Mutating a nanobody against a Pseudomonas DUF1652 protein

The target was the DUF1652 domain-containing protein from the Pseudomonas syringae group.

Target sequence: MYSKPDLQRILETAFSPSRCECVMAANDTFSVKLLNPESGDLQLYVTGMPLSELSTSRSIARLVLSLKEQRDLMGQMELSMKRLG

Starting nanobody, numbered sequentially along the chain: QVQLQESGGGLVQAGGSLRLSCAASGSIYLFVRLGWYRQAPGKQREFVAISVATLTDYAGSVKGRFTISRDNAKNTVYLQMNSLEPEDTAVYYCNVRESSTDYWGQGTQVTVSA

Backbone model:
Amino acid sequence: MYSKPDLQRILETAFSPSRCECVMAANDTFSVKLLNPESGDLQLYVTGMPLSELSTSRSIARLVLSLKEQRDLMGQMELSMKRLG
Amino acid sequence: QVQLQESGGGLVQAGGSLRLSCAASGSIYLFVRLGWYRQAPGKQREFVAISVATLTDYAGSVKGRFTISRDNAKNTVYLQMNSLEPEDTAVYYCNVRESSTDYWGQGTQVTVSA
Repeated sequence: MYSKPDLQRILETAFSPSRCECVMAANDTFSVKLLNPESGDLQLYVTGMPLSELSTSRSIARLVLSLKEQRDLMGQMELSMKRLG
Repeated sequence: QVQLQESGGGLVQAGGSLRLSCAASGSIYLFVRLGWYRQAPGKQREFVAISVATLTDYAGSVKGRFTISRDNAKNTVYLQMNSLEPEDTAVYYCNVRESSTDYWGQGTQVTVSA
């Protein structure tokens, strides 16, 4: 159903306003890197996810929601660490 | 329901190393937080290490000696423990969080002899 170009487009639009850099690795895994669109600062980087996770609209939606939550938690933890440190 | 199975515990001499593994029945890259905790006899369970995506943090008593890592393709979380001390003796628990729900393993015993 989904081609790799279609998956790339879906993921790139799913994380707005973050810029998504998605890489499909040779071992049937993929990675997602989310960046601040203005500064380019890294917001989230997850690697080694199996391509089978992108096989259905349901699994894609669950992944996107999880990665958004992880992005938000990363930001909260980084801010907290800077305040302590 | 996510199930977690720890392994790799055992008896080791002080100064030695162990690598703990936590095999998850679900996809670990969907968890917002992965962690290791430990509980010594008569003490409260205490934080050891956490991983949120690429960010890691450690309890001060283990920093520099322990390393949390993960392999998303294998759905496995690791704790590399180096320069072990008798004070590290405890049951070690794997923890993962999906949204607001925590999942815990049953624990693996680590015993460090002098």

All structures and outcomes here were computed, so comparisons express predicted interface quality, untested by experiment.

Mutant 1. The binder's tyrosine 29 to phenylalanine, valine 32 to lysine and leucine 55 to phenylalanine together matched the starting parent sequence in silico, and were not kept. In CDR1, Phe29 still lay against target Met49, Pro50, Glu53 and Leu63 but lacked a hydroxyl for hydrogen bonding to Glu53. Lys32 retained target Glu69 and lost Gln70, while Phe55 in CDR2 covered the same methionines as leucine. Binder Glu98 lost its salt bridge to target Arg62.

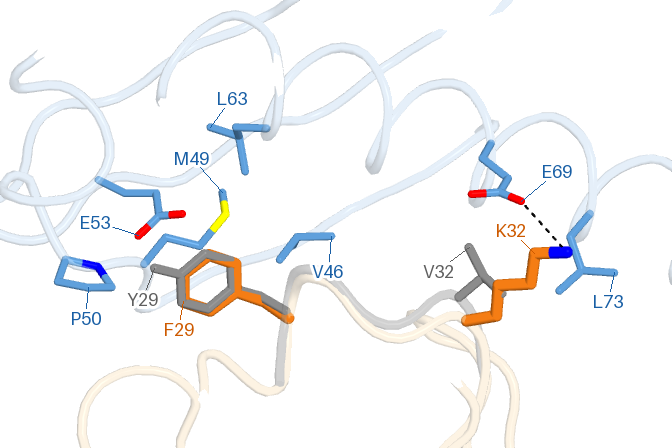
Tyrosine 29 to phenylalanine and valine 32 to lysine near target Met49, Glu53 and Glu69, with old side chains gray, new ones orange and target residues blue. Dashes in these pictures mark polar contacts in a single prediction; some don't hold up in repeat predictions, and the text doesn't count them.

Mutant 2. With valine 32 to leucine, threonine 54 to glutamine and glutamate 98 to arginine, the binder outperformed the parent sequence in silico and replaced it. Leu32 extended to target Leu73. Where threonine had only grazed the surface, Gln54 in CDR2 nestled against target Leu42, Leu44, Tyr45 and Met74 and hydrogen bonded to the Tyr45 backbone. These gains plausibly outweighed losing CDR3's salt bridge to target Arg62.

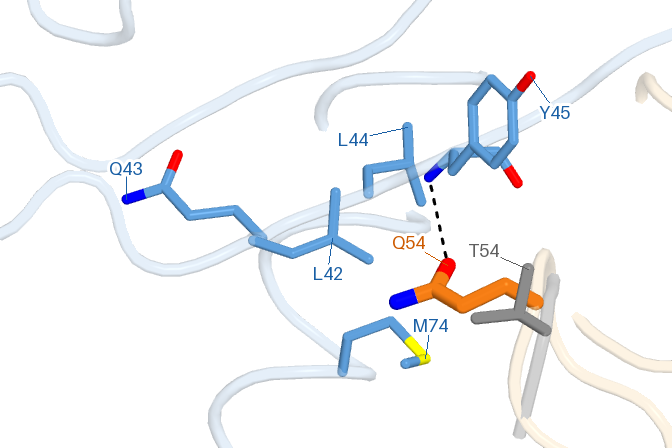
Threonine 54 to glutamine beside target Leu42, Leu44, Tyr45 and Met74.

Mutant 3. Serine 27 to tryptophan, isoleucine 50 to serine and alanine 53 to serine made the binder underperform badly in silico. No reliable complex emerged. Of the original residues, only Ala53 had been well engaged, against target Leu44 and Met74. A hydroxyl may have suited that greasy spot poorly, although the other mutations could also have been responsible.

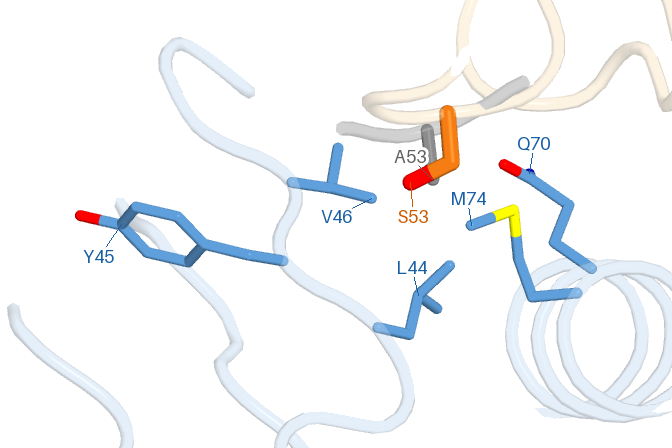
Alanine 53 to serine near target Leu44, Gln70 and Met74.

Mutant 4. Combining tyrosine 29 to serine, leucine 32 to glutamate and arginine 98 to glutamine gave a binder that underperformed severely in silico. Its placement was uncertain. Serine removed the ring that had rested on target Met49 and Pro50, and Glu32 may have been repelled by target Glu69.

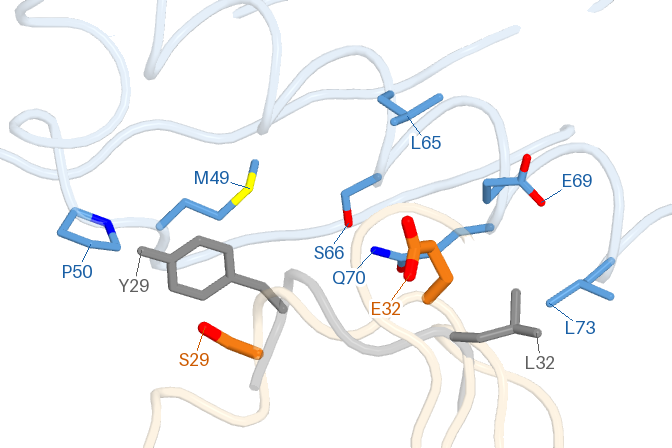
Tyrosine 29 to serine and leucine 32 to glutamate near target Met49, Pro50 and Glu69.

Mutant 5. The binder carrying leucine 32 to asparagine, alanine 53 to isoleucine and glutamine 54 to tryptophan also underperformed by a wide margin in silico. No trustworthy pose was found. Asparagine offered less nonpolar surface for target Leu73, and the enlarged CDR2 residues may have crowded target Leu44 and Met74.

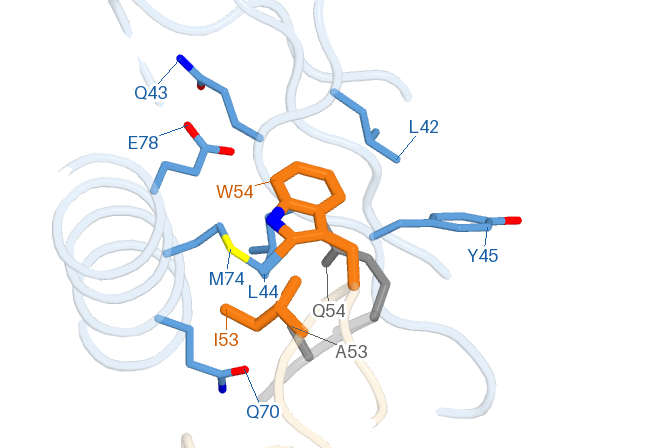
Glutamine 54 to tryptophan and alanine 53 to isoleucine near target Leu44, Tyr45 and Met74.

Mutant 6. Alanine 53 to isoleucine, glutamine 54 to arginine and aspartate 57 to tryptophan produced a binder that greatly underperformed in silico. Its binding mode was unresolved. Asp57 had made no stable contact, so suspicion fell on the other sites, where branching and positive charge may have disturbed the fit against target Leu44 and Tyr45.

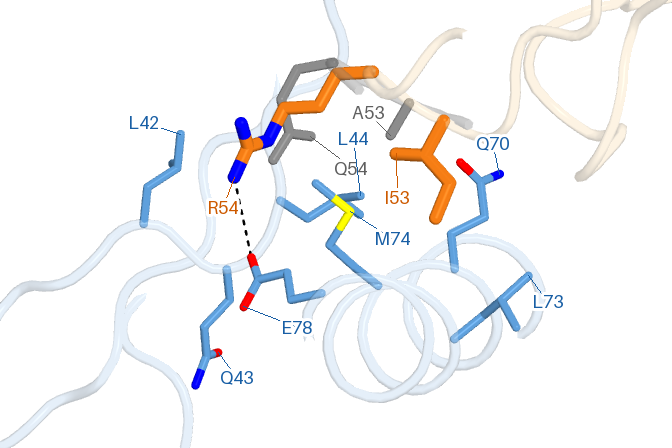
Glutamine 54 to arginine and alanine 53 to isoleucine near target Leu42, Leu44 and Met74.

Mutant 7. After tyrosine 29 to asparagine, leucine 30 to isoleucine and leucine 32 to methionine, the binder underperformed heavily in silico. It could not be placed reliably. Losing the ring at 29 was the most drastic change, but isoleucine might also have upset CDR1 where Leu30 had met target Arg62, Leu63 and Ser66.

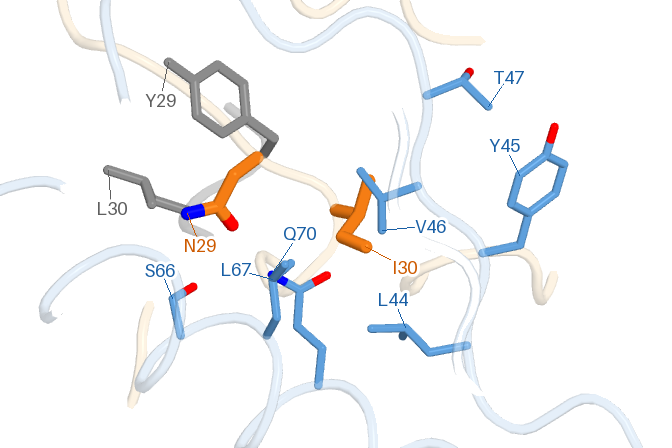
Tyrosine 29 to asparagine and leucine 30 to isoleucine, overlaid on the parent's pose near target Val46, Ser66 and Gln70.

Mutant 8. Tyrosine 29 to arginine, leucine 55 to arginine and aspartate 57 to leucine left the binder underperforming sharply in silico. No dependable complex formed. Both arginines probably brought charge to patches that favored nonpolar packing: target Met49, Pro50 and Leu63 for position 29, and Met74, Met77 and Met81 for position 55.

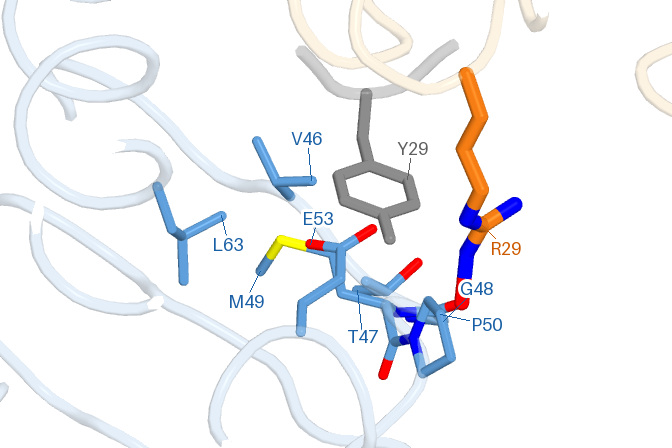
Tyrosine 29 to arginine near target Met49, Pro50, Glu53 and Leu63.

Mutant 9. With phenylalanine 31 to tyrosine, glutamine 54 to glutamate and leucine 55 to serine, the binder underperformed substantially in silico. Tyr31 lacked its predecessor's backbone hydrogen bond to target Gln70. Glu54 only leaned on target Tyr45, consistent with a carboxylate being unable to donate a hydrogen bond as glutamine can. Ser55 lost the target methionines altogether.

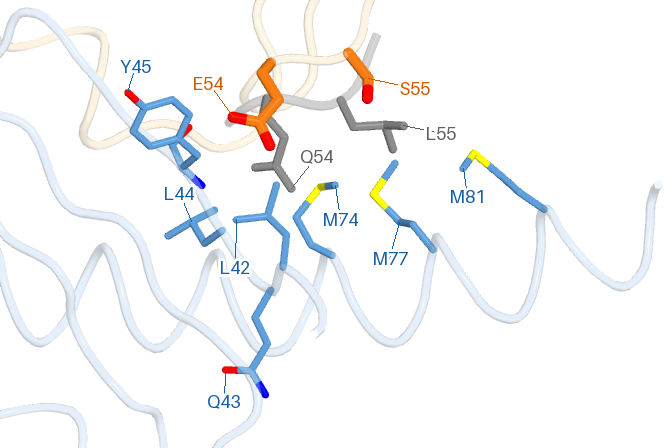
Glutamine 54 to glutamate and leucine 55 to serine near target Tyr45, Met74, Met77 and Met81.

Mutant 10. The binder with valine 52 to leucine, alanine 53 to serine and leucine 55 to glycine underperformed in silico. In CDR2, Leu52 kept target Met74 and Met77 but lost Leu73, and Ser53 traded nonpolar packing for a hydrogen bond to target Gln70. That bond apparently could not offset the losses, which included all of Leu55's methionine contacts.

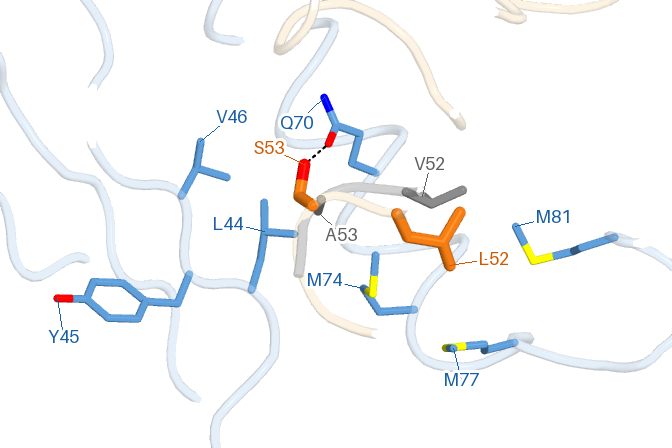
Alanine 53 to serine and valine 52 to leucine near target Leu44, Gln70, Met74 and Met77.

Mutant 11. Serine 27 to phenylalanine, leucine 32 to tyrosine and leucine 55 to glycine caused the binder to underperform markedly in silico. No credible pose remained. Gly55 had still allowed a pose in mutant 10, so the new rings may have added harm, perhaps by crowding target Glu69, Gln70 and Leu73 at binder position 32.

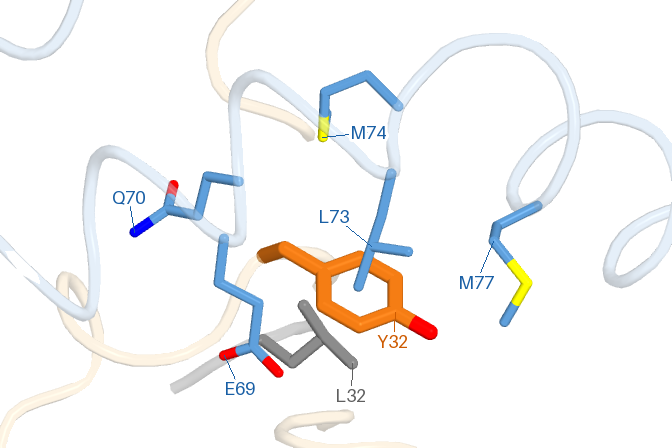
Leucine 32 to tyrosine near target Glu69, Gln70 and Leu73.

Mutant 12. Given glutamine 54 to serine, leucine 55 to isoleucine and aspartate 57 to asparagine, the binder strongly underperformed in silico. The short Ser54 merely brushed target Met74. Ile55 retained that methionine but missed Met77 and Met81, suggesting that shape mattered as well as hydrophobicity. Asn57 stayed unengaged.

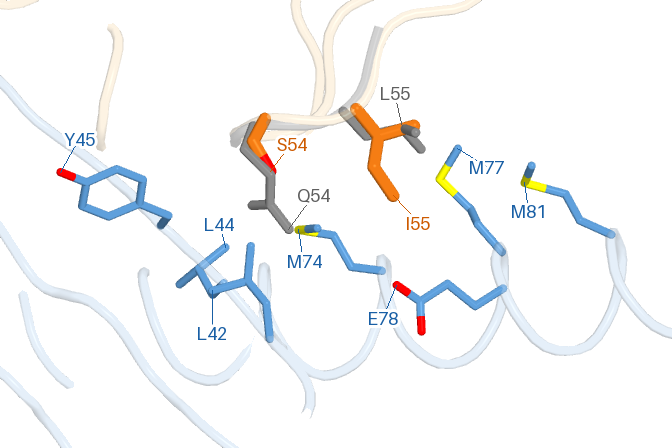
Glutamine 54 to serine and leucine 55 to isoleucine near target Tyr45, Met74, Met77 and Met81.

Mutant 13. Valine 52 to leucine, aspartate 57 to tyrosine and arginine 98 to asparagine gave a binder that outperformed in silico and became the parent sequence. The contacts did not explain this: Leu52 held only target Met77, and neither Tyr57 nor Asn98 engaged steadily. Removing Arg98 might have relieved repulsion from target Arg62, but that mutation was not tested alone.

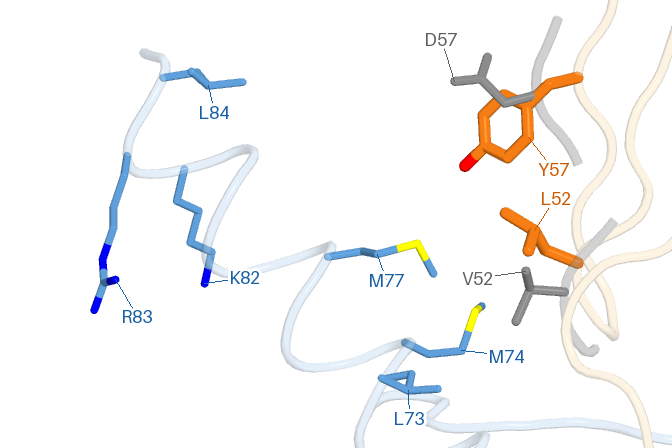
Valine 52 to leucine and aspartate 57 to tyrosine near target Leu73, Met77 and Leu84.

Mutant 14. The binder bearing phenylalanine 31 to leucine, leucine 52 to alanine and glutamine 54 to serine underperformed considerably in silico. Position 31 remained peripheral, while Ala52 lost target Met77. Ser54 preserved the hydrogen bond to the target's Tyr45 backbone but lost Leu42 and Leu44, hinting that glutamine's packing also counted.

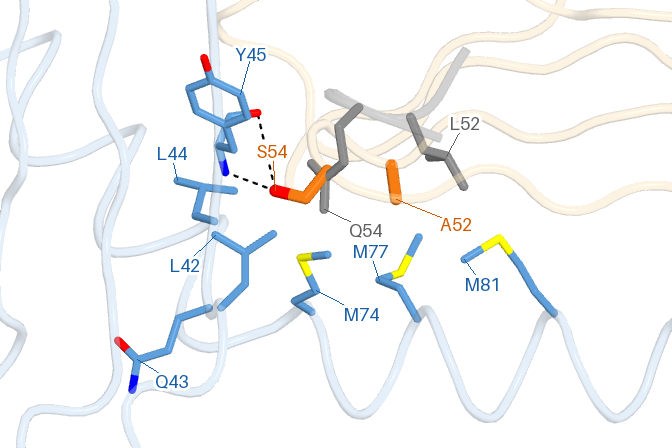
Glutamine 54 to serine and leucine 52 to alanine near target Leu44, Tyr45 and Met77.

Mutant 15. With isoleucine 50 to methionine and tyrosine 57 to aspartate, the binder outperformed the parent sequence in silico, and both mutations were kept. Neither CDR2 position had been making steady contact. Now the long, flexible Met50 reached target Met77, the restored Asp57 rested on target Met81, and binder Leu52 gained target Gln70 and Leu73. Fuller coverage of this helical surface probably helped.

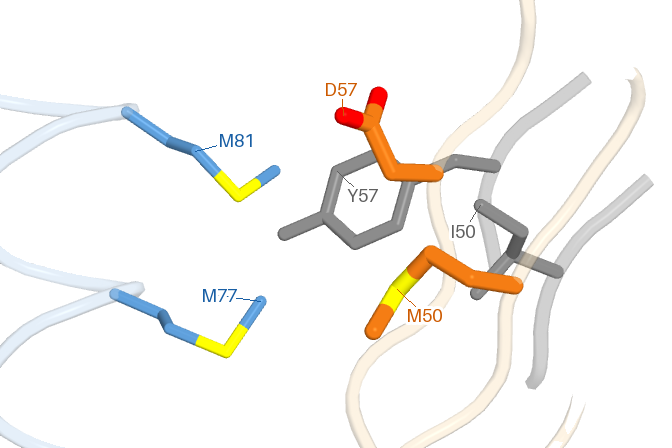
Tyrosine 57 to aspartate and isoleucine 50 to methionine beside target Met77 and Met81.

Mutant 16. Serine 27 to tryptophan, tyrosine 29 to tryptophan and phenylalanine 31 to glutamine yielded a binder that underperformed steeply in silico. Trp27 found no stable partner, and Gln31 only skimmed target Gln70. Trp29 kept target Met49 and Pro50 but lost Leu63 and the hydrogen bond to Glu53, suggesting a poorer fit for the larger ring.

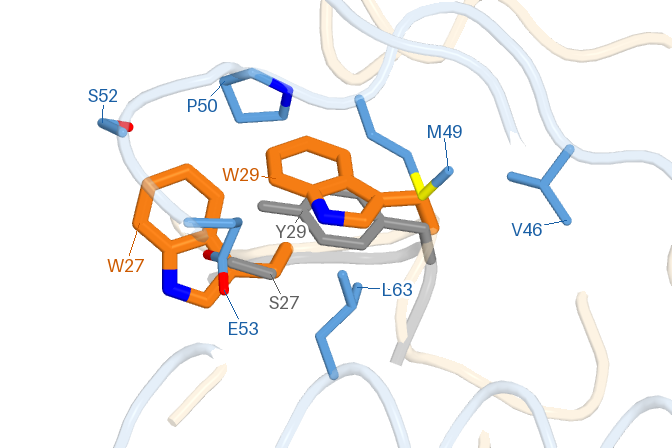
Tyrosine 29 to tryptophan and serine 27 to tryptophan near target Met49, Pro50, Glu53 and Leu63.

Mutant 15 was the best design, with a confidently predicted interface, and it far outperformed the start in silico. It differed from the start at Leu32, Met50, Leu52, Gln54 and Asn98.

Final sequence: QVQLQESGGGLVQAGGSLRLSCAASGSIYLFLRLGWYRQAPGKQREFVAMSLAQLTDYAGSVKGRFTISRDNAKNTVYLQMNSLEPEDTAVYYCNVRNSSTDYWGQGTQVTVSA

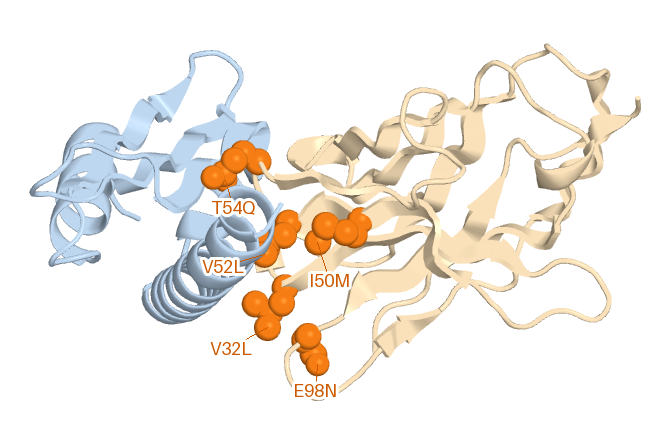
The final complex, with the target pale blue, the binder pale orange and side chains differing from the start as orange spheres.

Because mutations always came in groups, each position's preferences were inferences. In CDR1, the predictions favored a six-membered aromatic ring at 29 against target Met49, Pro50 and Leu63, with tyrosine adding a hydrogen bond to Glu53. Leucines at binder 30 and 32 covered target Arg62 and Leu63, and Glu69 and Gln70, respectively.

In CDR2, they favored nonpolar Met50, Leu52 and Leu55 along the target's methionine-rich helix, a small Ala53 against target Leu44, and Gln54 both packing on the target's Tyr45 strand and hydrogen bonding to its backbone. Binder framework residues Asn72 and Ala73 also hydrogen bonded to the target backbone, at Thr47 and Gly48, while the CDR3 salt bridge appeared dispensable.

The predictions argued against polar or oversized replacements at binder position 29, larger residues at 53, any tested departure from Gln54, and small, charged or beta-branched residues at 55.